# Antibody Fv variants against an actinomycete phosphopantetheine-binding protein

The target was a phosphopantetheine-binding protein from Actinomycetes.

Target sequence: MSVDVFAFLVDALKSMNYDTSSVTRETALGANGLELESLAVAEVSIQVEDAYGVRFDEDEAERLAMMTVGDLADEITARMGQK

Starting Fv, with heavy (HC) and light (LC) chains each numbered sequentially: VH: EVQLVESGGGLVQPGGSLRLSCAASGFIFRVSKMNWVRQAPGKGLEWVGEIEREAGTYTTHYAESVKGRFTISRDDSKNSLYLQMNSLKTEDTAVYYCARGSAYALFVSPEVNASAPWGQGTTVTVSS VL: DIVMTQTPLSLSVTPGQPASISCKSSQSLLSKYGVNRLNWVLQKPGQSPQRLIYEASRRASGVPDRFSGSGSGTDFTLKISRVEAEDVGVYYCMQDLGPWTFGQGTKLEIK

Folding the sequences together gives this model.
Amino acid sequence: MSVDVFAFLVDALKSMNYDTSSVTRETALGANGLELESLAVAEVSIQVEDAYGVRFDEDEAERLAMMTVGDLADEITARMGQK
Amino acid sequence: EVQLVESGGGLVQPGGSLRLSCAASGFIFRVSKMNWVRQAPGKGLEWVGEIEREAGTYTTHYAESVKGRFTISRDDSKNSLYLQMNSLKTEDTAVYYCARGSAYALFVSPEVNASAPWGQGTTVTVSS
Amino acid sequence: DIVMTQTPLSLSVTPGQPASISCKSSQSLLSKYGVNRLNWVLQKPGQSPQRLIYEASRRASGVPDRFSGSGSGTDFTLKISRVEAEDVGVYYCMQDLGPWTFGQGTKLEIK
């Protein structure tokens, strides 16, 4: 899958002052991982929409919260290809 | 402490204009769909319209009863929601509430996304 | 517009007794992700509306467990297992699958 989307996500997190030095595709987004705060989630969501035109439905929030950084990158890539 | 505070209500004559404001705090305003809801004296709740950010722009929808006369806007840098009311009619007399709708968020629990605090309301009276 | 129909429109209950309110929608409120977009809202006398139940059956934070919601698709029910004096007010069902629409309201009183 595209390295560009994963790198984009890491850069977005870094820009919000998260420590990304140990982030891999297997890093969890929520508990036992990055534990992103609501502000960071909102900023990442906005950046993803602005960059890739991908927007997630509010009813998907729980499923998306269980993803790794790699899972999210793959999901974004898959939705970019669906036009 | 999520807070929504409406202001700008008052007495206005039919055909007049009024601008309502809603100051928001305690949540991520710019990813939240925002709504205006009104309640005429002794009546039930009536949705007026909504606004959300979508791909760098704003999308609005209105109840048929206000379409063409009311305009919803927001300033995300000020966490503020607005309702411009033009060509007011006596049937627009109501308490106006702002209310948070669903938030676009990747990792927010359904409780947080579905939390919809309402403000205290501001009263608009349209009378001759 | 999705039409929301509540019954009854008025309910008088002896303290400590159960109460039940029905809400029917003109079309399914089930989203494509399997979530029922139905809310129950209480407006106590002189207060702003407050949400009690979201997603048909989930209690909002701080809502006592004597309130429960059930139903799916087009038929929904709010139950209060033991009505207390503080429960008086007007109960609305409201859908947020599309532009919000409300039921007519059910006024709950203590007799």

Every structure and every verdict on binding came from a computed prediction of the interface, and none from measurement.

## CDR-H2 and target Glu49 and Asp50

HC Ala55→Asn + LC Val35→Ala came out behind the starting design in the prediction. HC Asn55 kept the backbone hydrogen bond to target Glu49 and added packing against it, while the smaller LC Ala35 still touched target Asp59. Elsewhere, LC Tyr33 gained a hydrogen bond to target Arg79, and LC Glu55 no longer lay near the like charge of target Asp59. HC Arg53, however, lost its backbone hydrogen bond with target Arg55, which may have outweighed these gains. The starting design remained the working design.

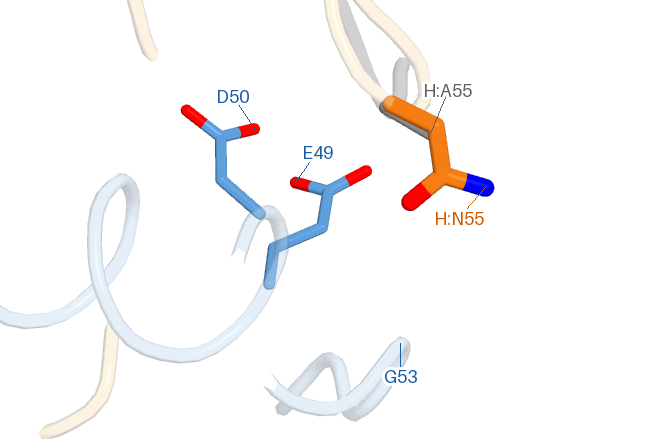
HC Ala55→Asn near target Glu49, Asp50 and Gly53, with the old side chain in gray, the new one in orange and target residues in blue. Throughout, dashed lines are the polar contacts of just the one model drawn; the text follows the consensus of the predictions, so the two can differ.

With HC Arg53→Asn, the modelled interaction became far weaker. The arginine had formed a salt bridge with target Asp50 and a backbone hydrogen bond with target Arg55, and the variant could not be placed reliably on the target. A short, neutral asparagine probably could not replace that charge pairing.

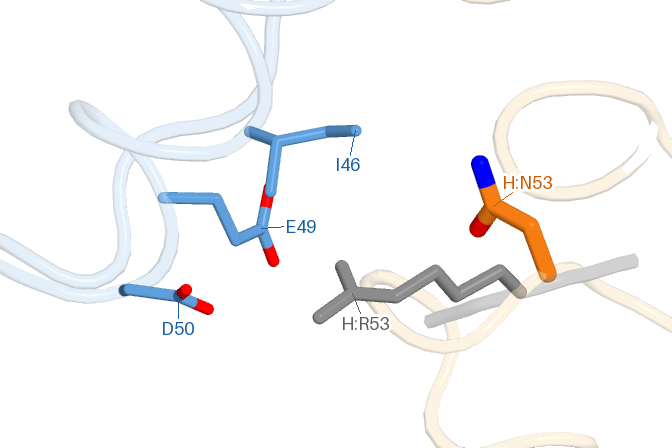
HC Arg53→Asn beside target Ile46, Glu49 and Asp50.

## CDR-H3, CDR-L1 and the target loop from Arg55 to Glu60

HC Tyr104→Asn was predicted to be helpful and entered the working design. The tyrosine had rested against target Arg55. Asparagine kept that contact and added hydrogen bonds to target Glu49 and the backbone of target Phe56. Its compact amide, both a donor and an acceptor, appeared to engage polar groups that the ring had left unused.

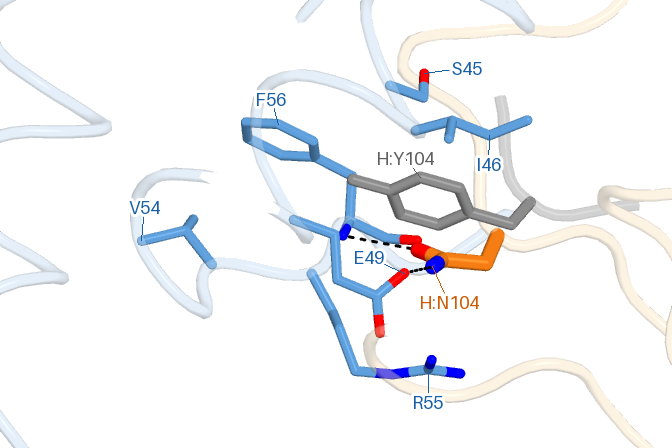
HC Tyr104→Asn among target Ser45, Glu49, Arg55 and Phe56.

LC Ser31→His + LC Arg37→Phe fell far behind in the prediction. Both original residues had held target Asp59, the serine by a hydrogen bond and the arginine by a salt bridge. The variant gave no dependable model of the complex. Bulky rings were plausibly poor partners for this carboxylate, although the effects of the mutations could not be separated.

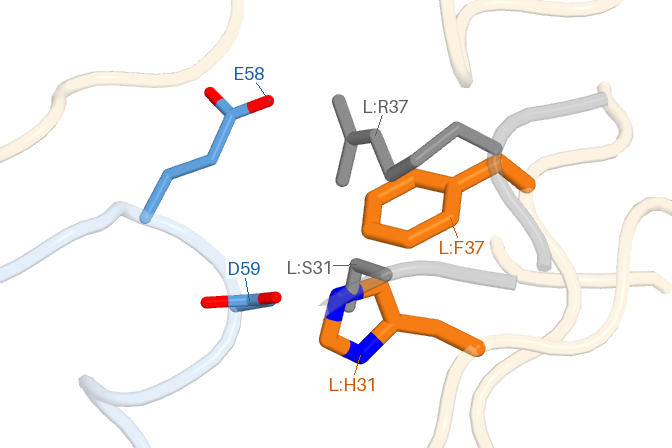
LC Ser31→His + LC Arg37→Phe next to target Glu58 and Asp59.

HC Ser102→Lys strengthened the modelled interaction and was carried forward. Serine had only packed against target Glu58, whereas lysine also formed salt bridges with target Asp57 and Asp59. A long, positively charged side chain seemed well suited to this run of acidic residues. The gain came even though HC Asn104 lost its hydrogen bonds to target Glu49 and Phe56.

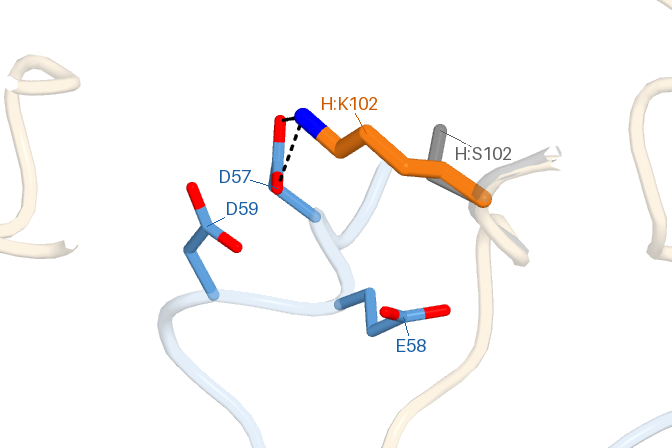
HC Ser102→Lys with target Asp57, Glu58 and Asp59.

HC Ala103→Ile + HC Asn104→Tyr came out ahead in the prediction and became the working design. HC Ile103 made the same backbone hydrogen bonds to target Glu58 as alanine had, and the restored tyrosine lay against target Asp57 as well as Arg55. Nearby, HC Leu106 exchanged contacts with target Val41 and Val44 for packing on target Leu64. Because HC Asn104 had already lost its hydrogen bonds, replacing it may have cost little, but neither mutation could be credited alone.

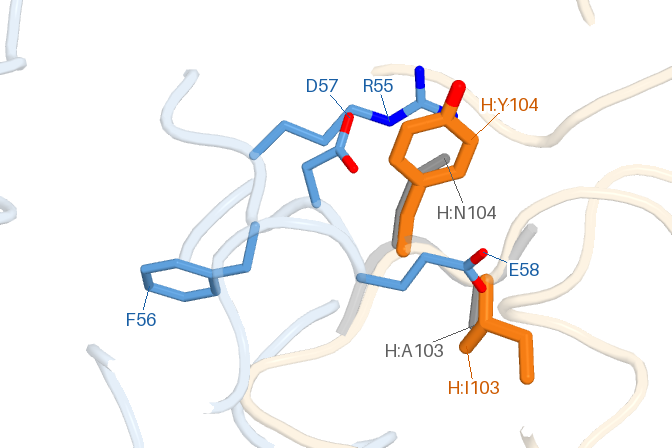
HC Ala103→Ile + HC Asn104→Tyr along target Arg55, Phe56, Asp57 and Glu58.

HC Tyr104→Phe + LC Arg37→Lys left the modelled interaction about unchanged and was not adopted. Phenylalanine stayed against target Arg55 but lost contact with target Asp57. Lysine preserved the arginine's salt bridges to target Glu58 and Asp59, suggesting that either positive side chain could serve here. LC Asp96 also came close to the like charge of target Glu58.

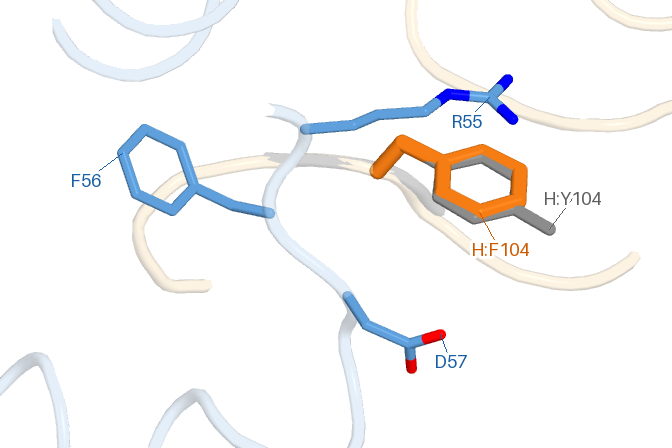
HC Tyr104→Phe beside target Arg55, Phe56 and Asp57.

## Heavy-chain loops along the target helix and adjoining loop

HC Arg30→Tyr + HC Arg53→Asn was predicted to be very harmful. HC Tyr30 packed against target Ala42 and Ile46, but offered target Glu43 a hydrogen bond in place of a salt bridge. HC Asn53 hydrogen-bonded to target Arg55 and gave up the salt bridge with target Asp50. Backbone hydrogen bonds from HC Ala55 to target Glu49 and from HC Gly56 to target Asp50 also disappeared. Given its earlier effect alone, HC Arg53→Asn could have accounted for the decline, leaving the tyrosine's role uncertain.

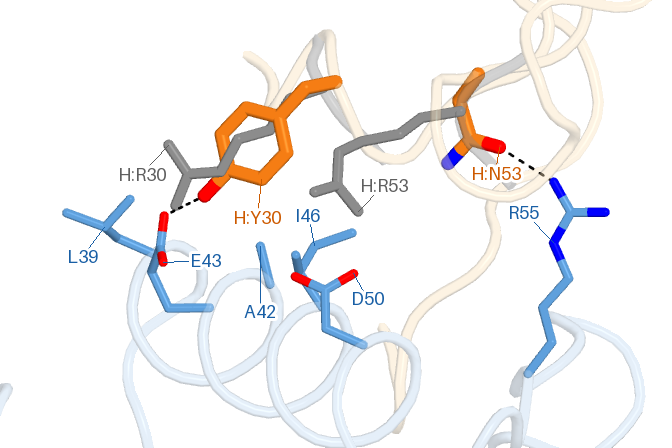
HC Arg30→Tyr + HC Arg53→Asn with target Ala42, Glu43, Ile46, Asp50 and Arg55.

On its own, HC Tyr104→Phe came out about level in the prediction. Phenylalanine covered target Arg55 and Asp57 just as tyrosine had, so the hydroxyl appeared to contribute little. The working design kept tyrosine.

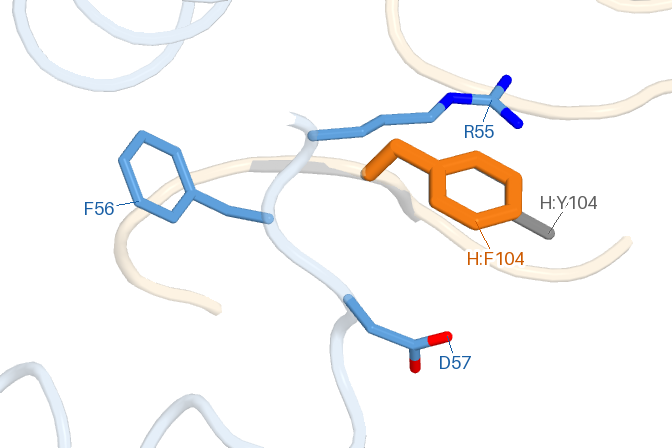
HC Tyr104→Phe near target Arg55, Phe56 and Asp57.

HC Arg53→Lys + HC Tyr104→Trp made the modelled interaction much weaker. Lysine retained the backbone hydrogen bond with target Arg55 but not the salt bridge to target Asp50, which also lost its bond to HC Gly56. Tryptophan packed against target Glu49 and Arg55, leaving target Asp57, and contact with target Leu64 passed from HC Leu106 to HC Phe107. Arginine's reach and broad guanidinium group may have mattered beyond its charge, though the larger ring could also have been responsible.

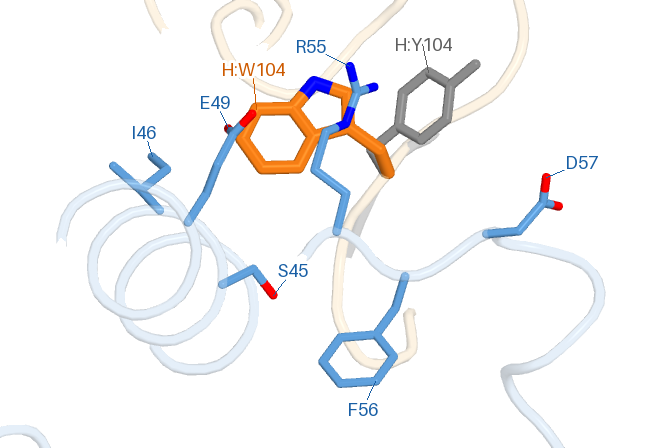
HC Tyr104→Trp among target Glu49, Arg55, Phe56 and Asp57.

The prediction put HC Arg53→Ser + HC Ile103→Leu far behind the working design. No trustworthy arrangement of the complex emerged. Serine could not reproduce the arginine's salt bridge to target Asp50, consistent with the other replacements at that position. HC Ile103 had bonded to target Glu58 through its backbone, which leucine could in principle also do, but that mutation was not examined alone.

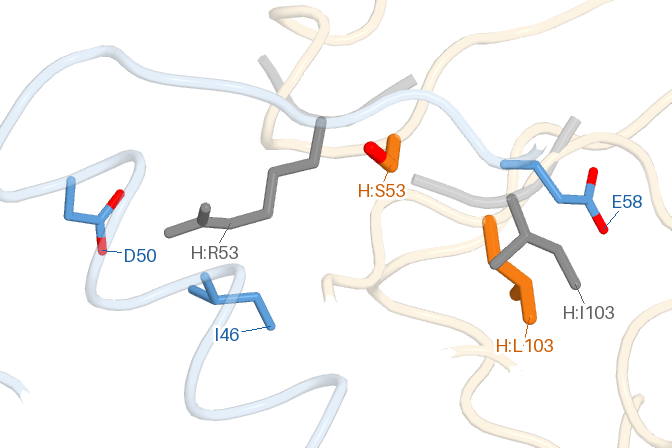
HC Arg53→Ser + HC Ile103→Leu with target Ile46, Asp50 and Glu58.

For HC Lys102→Gln + HC Leu106→Thr, the modelled interaction weakened sharply. The variant's position on the target was uncertain. Glutamine removed the charge that had paired with target Asp57 and Asp59. Threonine put a smaller, more polar group where leucine had nestled against target Phe56, Leu64 and Leu72. Either loss could have contributed.

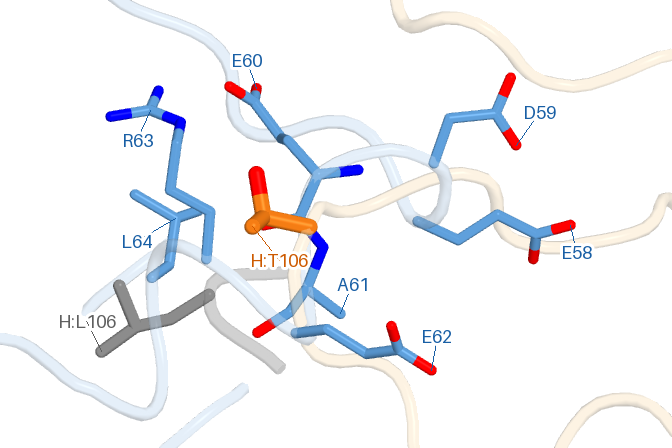
HC Leu106→Thr, with the variant laid onto the working design's pose, shown with target residues Glu58 to Leu64.

HC Lys102→Asn was predicted to be strongly harmful. It yielded no reliable complex, and the neutral amide could not have kept the lysine's salt bridges to target Asp57 and Asp59. This single mutation supported a role for positive charge here. Charge was probably not the whole explanation, since earlier designs with serine at this position had still docked in the model.

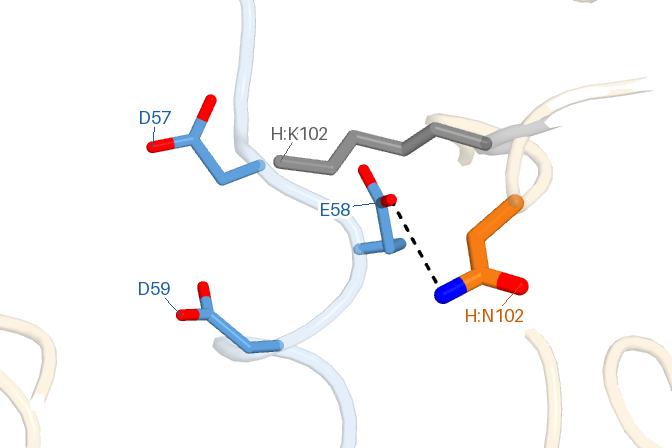
HC Lys102→Asn beside target Asp57, Glu58 and Asp59.

## Contacts around the target's acidic residues

LC Tyr33→Trp was predicted to be harmless but brought no clear gain, so tyrosine stayed. Both rings lay across target Asp57, Asp59 and Glu60. The site seemed to have room for a larger aromatic group without offering it any new partner.

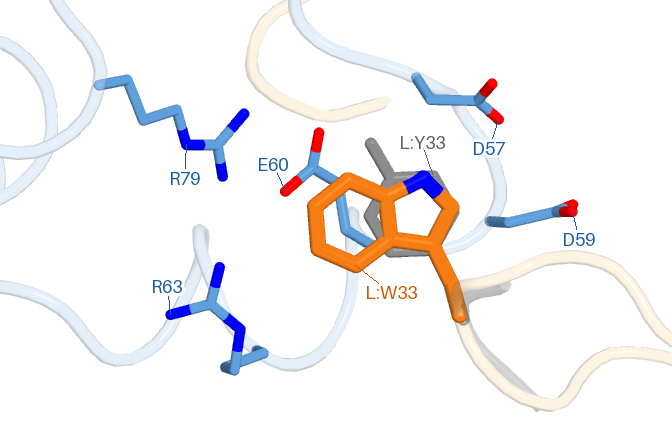
LC Tyr33→Trp with target Asp57, Asp59, Glu60, Arg63 and Arg79.

HC Gly56→Arg + LC Arg37→Lys came out far behind in the prediction. The variant could not be positioned with confidence. HC Gly56 had made a backbone hydrogen bond to target Asp50, and LC Arg37 had paired with target Glu58 and Asp59. Because LC Lys37 had been tolerated earlier, the glycine replacement was the likelier cause, although it was not isolated. A large side chain may have crowded the loop or restricted its backbone.

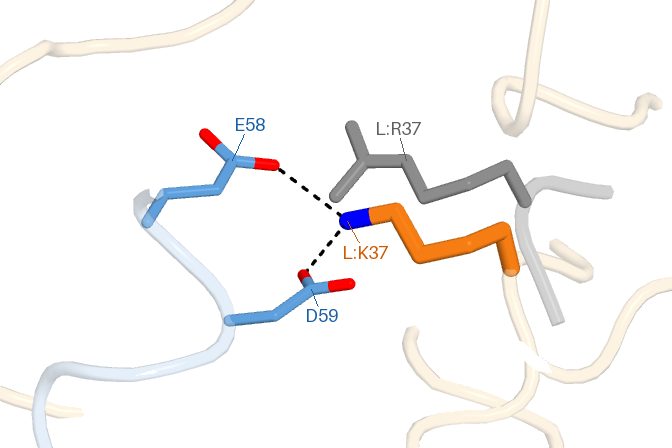
LC Arg37→Lys next to target Glu58 and Asp59.

With HC Arg30→Ala + HC Lys102→Ser, the modelled interaction got weaker. Alanine lost the salt bridge to target Glu43 and only grazed target Ile46. Serine lost the salt bridges to target Asp57 and Asp59 and scarcely reached target Glu58. Packing of HC Tyr104 on target Asp57 and of LC Arg37 on target Asp59 also lapsed. Reduced charge pairing was a likely cause, but the contacts did not explain why the decline was milder than with HC Lys102→Asn alone.

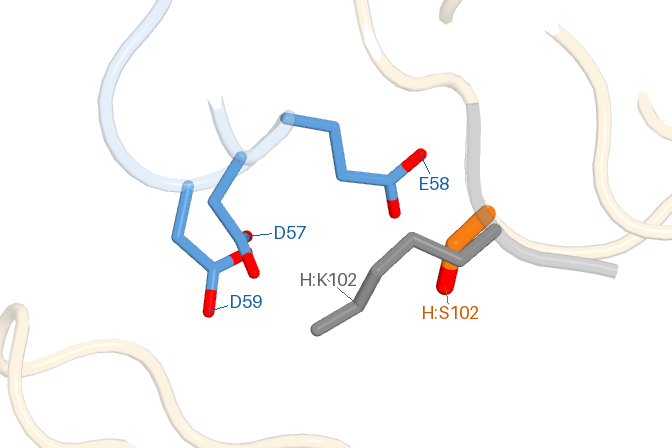
HC Lys102→Ser near target Asp57, Glu58 and Asp59.

HC Arg30→Trp + LC Arg37→Tyr was predicted to do substantial harm. The model settled on no convincing binding geometry. Neutral rings had replaced arginines that paired with target Glu43 from the heavy chain and with target Glu58 and Asp59 from the light chain. The result echoed the variant containing LC Phe37, although each had carried a second mutation.

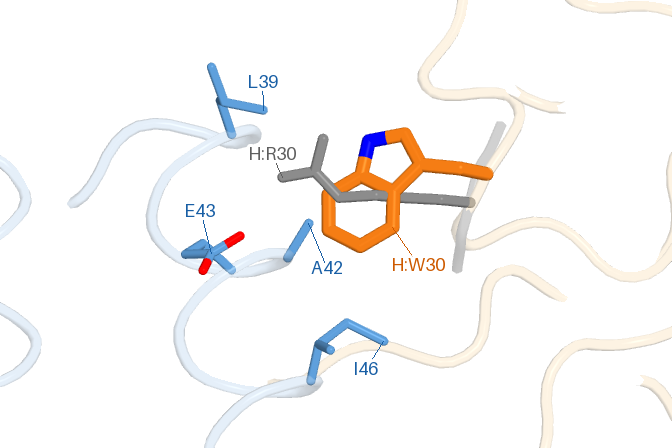
HC Arg30→Trp beside target Leu39, Ala42, Glu43 and Ile46.

## CDR-H3 near target Val41 and Glu58

HC Ala105→Met + HC Asn113→Leu strengthened the modelled interaction, and both mutations were kept. Methionine preserved the alanine's main-chain hydrogen bond with target Phe56 and extended onto target Ser38, Val41 and Ala42. HC Leu113 packed against target Glu58, which asparagine had only brushed. Added nonpolar packing plausibly explained the gain, but the share of each mutation was unknown.

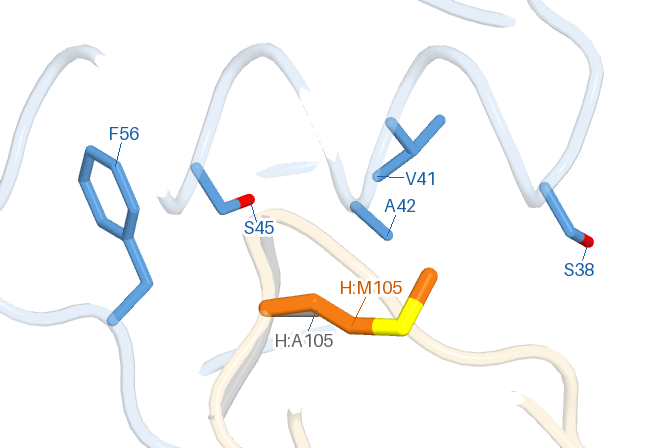
HC Ala105→Met among target Ser38, Val41, Ala42, Ser45 and Phe56.

## The interface as a whole

The best design came out far ahead of the start in the prediction, with a confidently modelled interface. It carried HC Ser102→Lys + HC Ala103→Ile + HC Ala105→Met + HC Asn113→Leu, all in CDR-H3. HC position 104 had returned to tyrosine, and the light chain was unchanged.

Best design: VH: EVQLVESGGGLVQPGGSLRLSCAASGFIFRVSKMNWVRQAPGKGLEWVGEIEREAGTYTTHYAESVKGRFTISRDDSKNSLYLQMNSLKTEDTAVYYCARGKIYMLFVSPEVLASAPWGQGTTVTVSS VL: DIVMTQTPLSLSVTPGQPASISCKSSQSLLSKYGVNRLNWVLQKPGQSPQRLIYEASRRASGVPDRFSGSGSGTDFTLKISRVEAEDVGVYYCMQDLGPWTFGQGTKLEIK

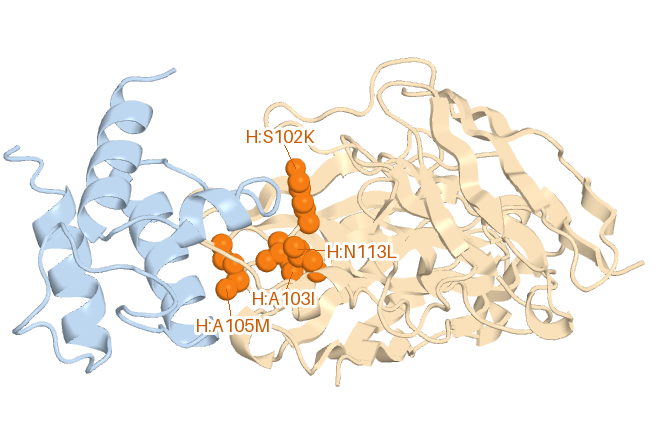
The whole final complex, with the target in pale blue, the binder in pale orange and side chains that differ from the start as orange spheres.

The predictions favored positive side chains facing the target's acidic ones. The clearest cases were arginine at HC 53, opposite target Asp50, and lysine at HC 102, opposite target Asp57 and Asp59. Paired mutations also pointed to arginine or lysine at LC 37, opposite target Glu58 and Asp59, and less firmly to arginine at HC 30, opposite target Glu43.

Alongside these charges, the favored design combined CDR-H3 backbone hydrogen bonds to target Ser45, Phe56 and Glu58 with nonpolar packing by HC Met105, Leu106, Phe107 and Leu113. There was latitude at LC 33, which accepted tyrosine or tryptophan, and at HC 104, which accepted tyrosine or phenylalanine and had favored asparagine while HC 102 was serine.

The predictions argued most directly against replacing HC Arg53 or putting a neutral residue at HC 102. On the weaker evidence of paired mutations, they also disfavored an aromatic ring at LC 37, a bulky residue in place of HC Gly56 and a small polar one in place of HC Leu106.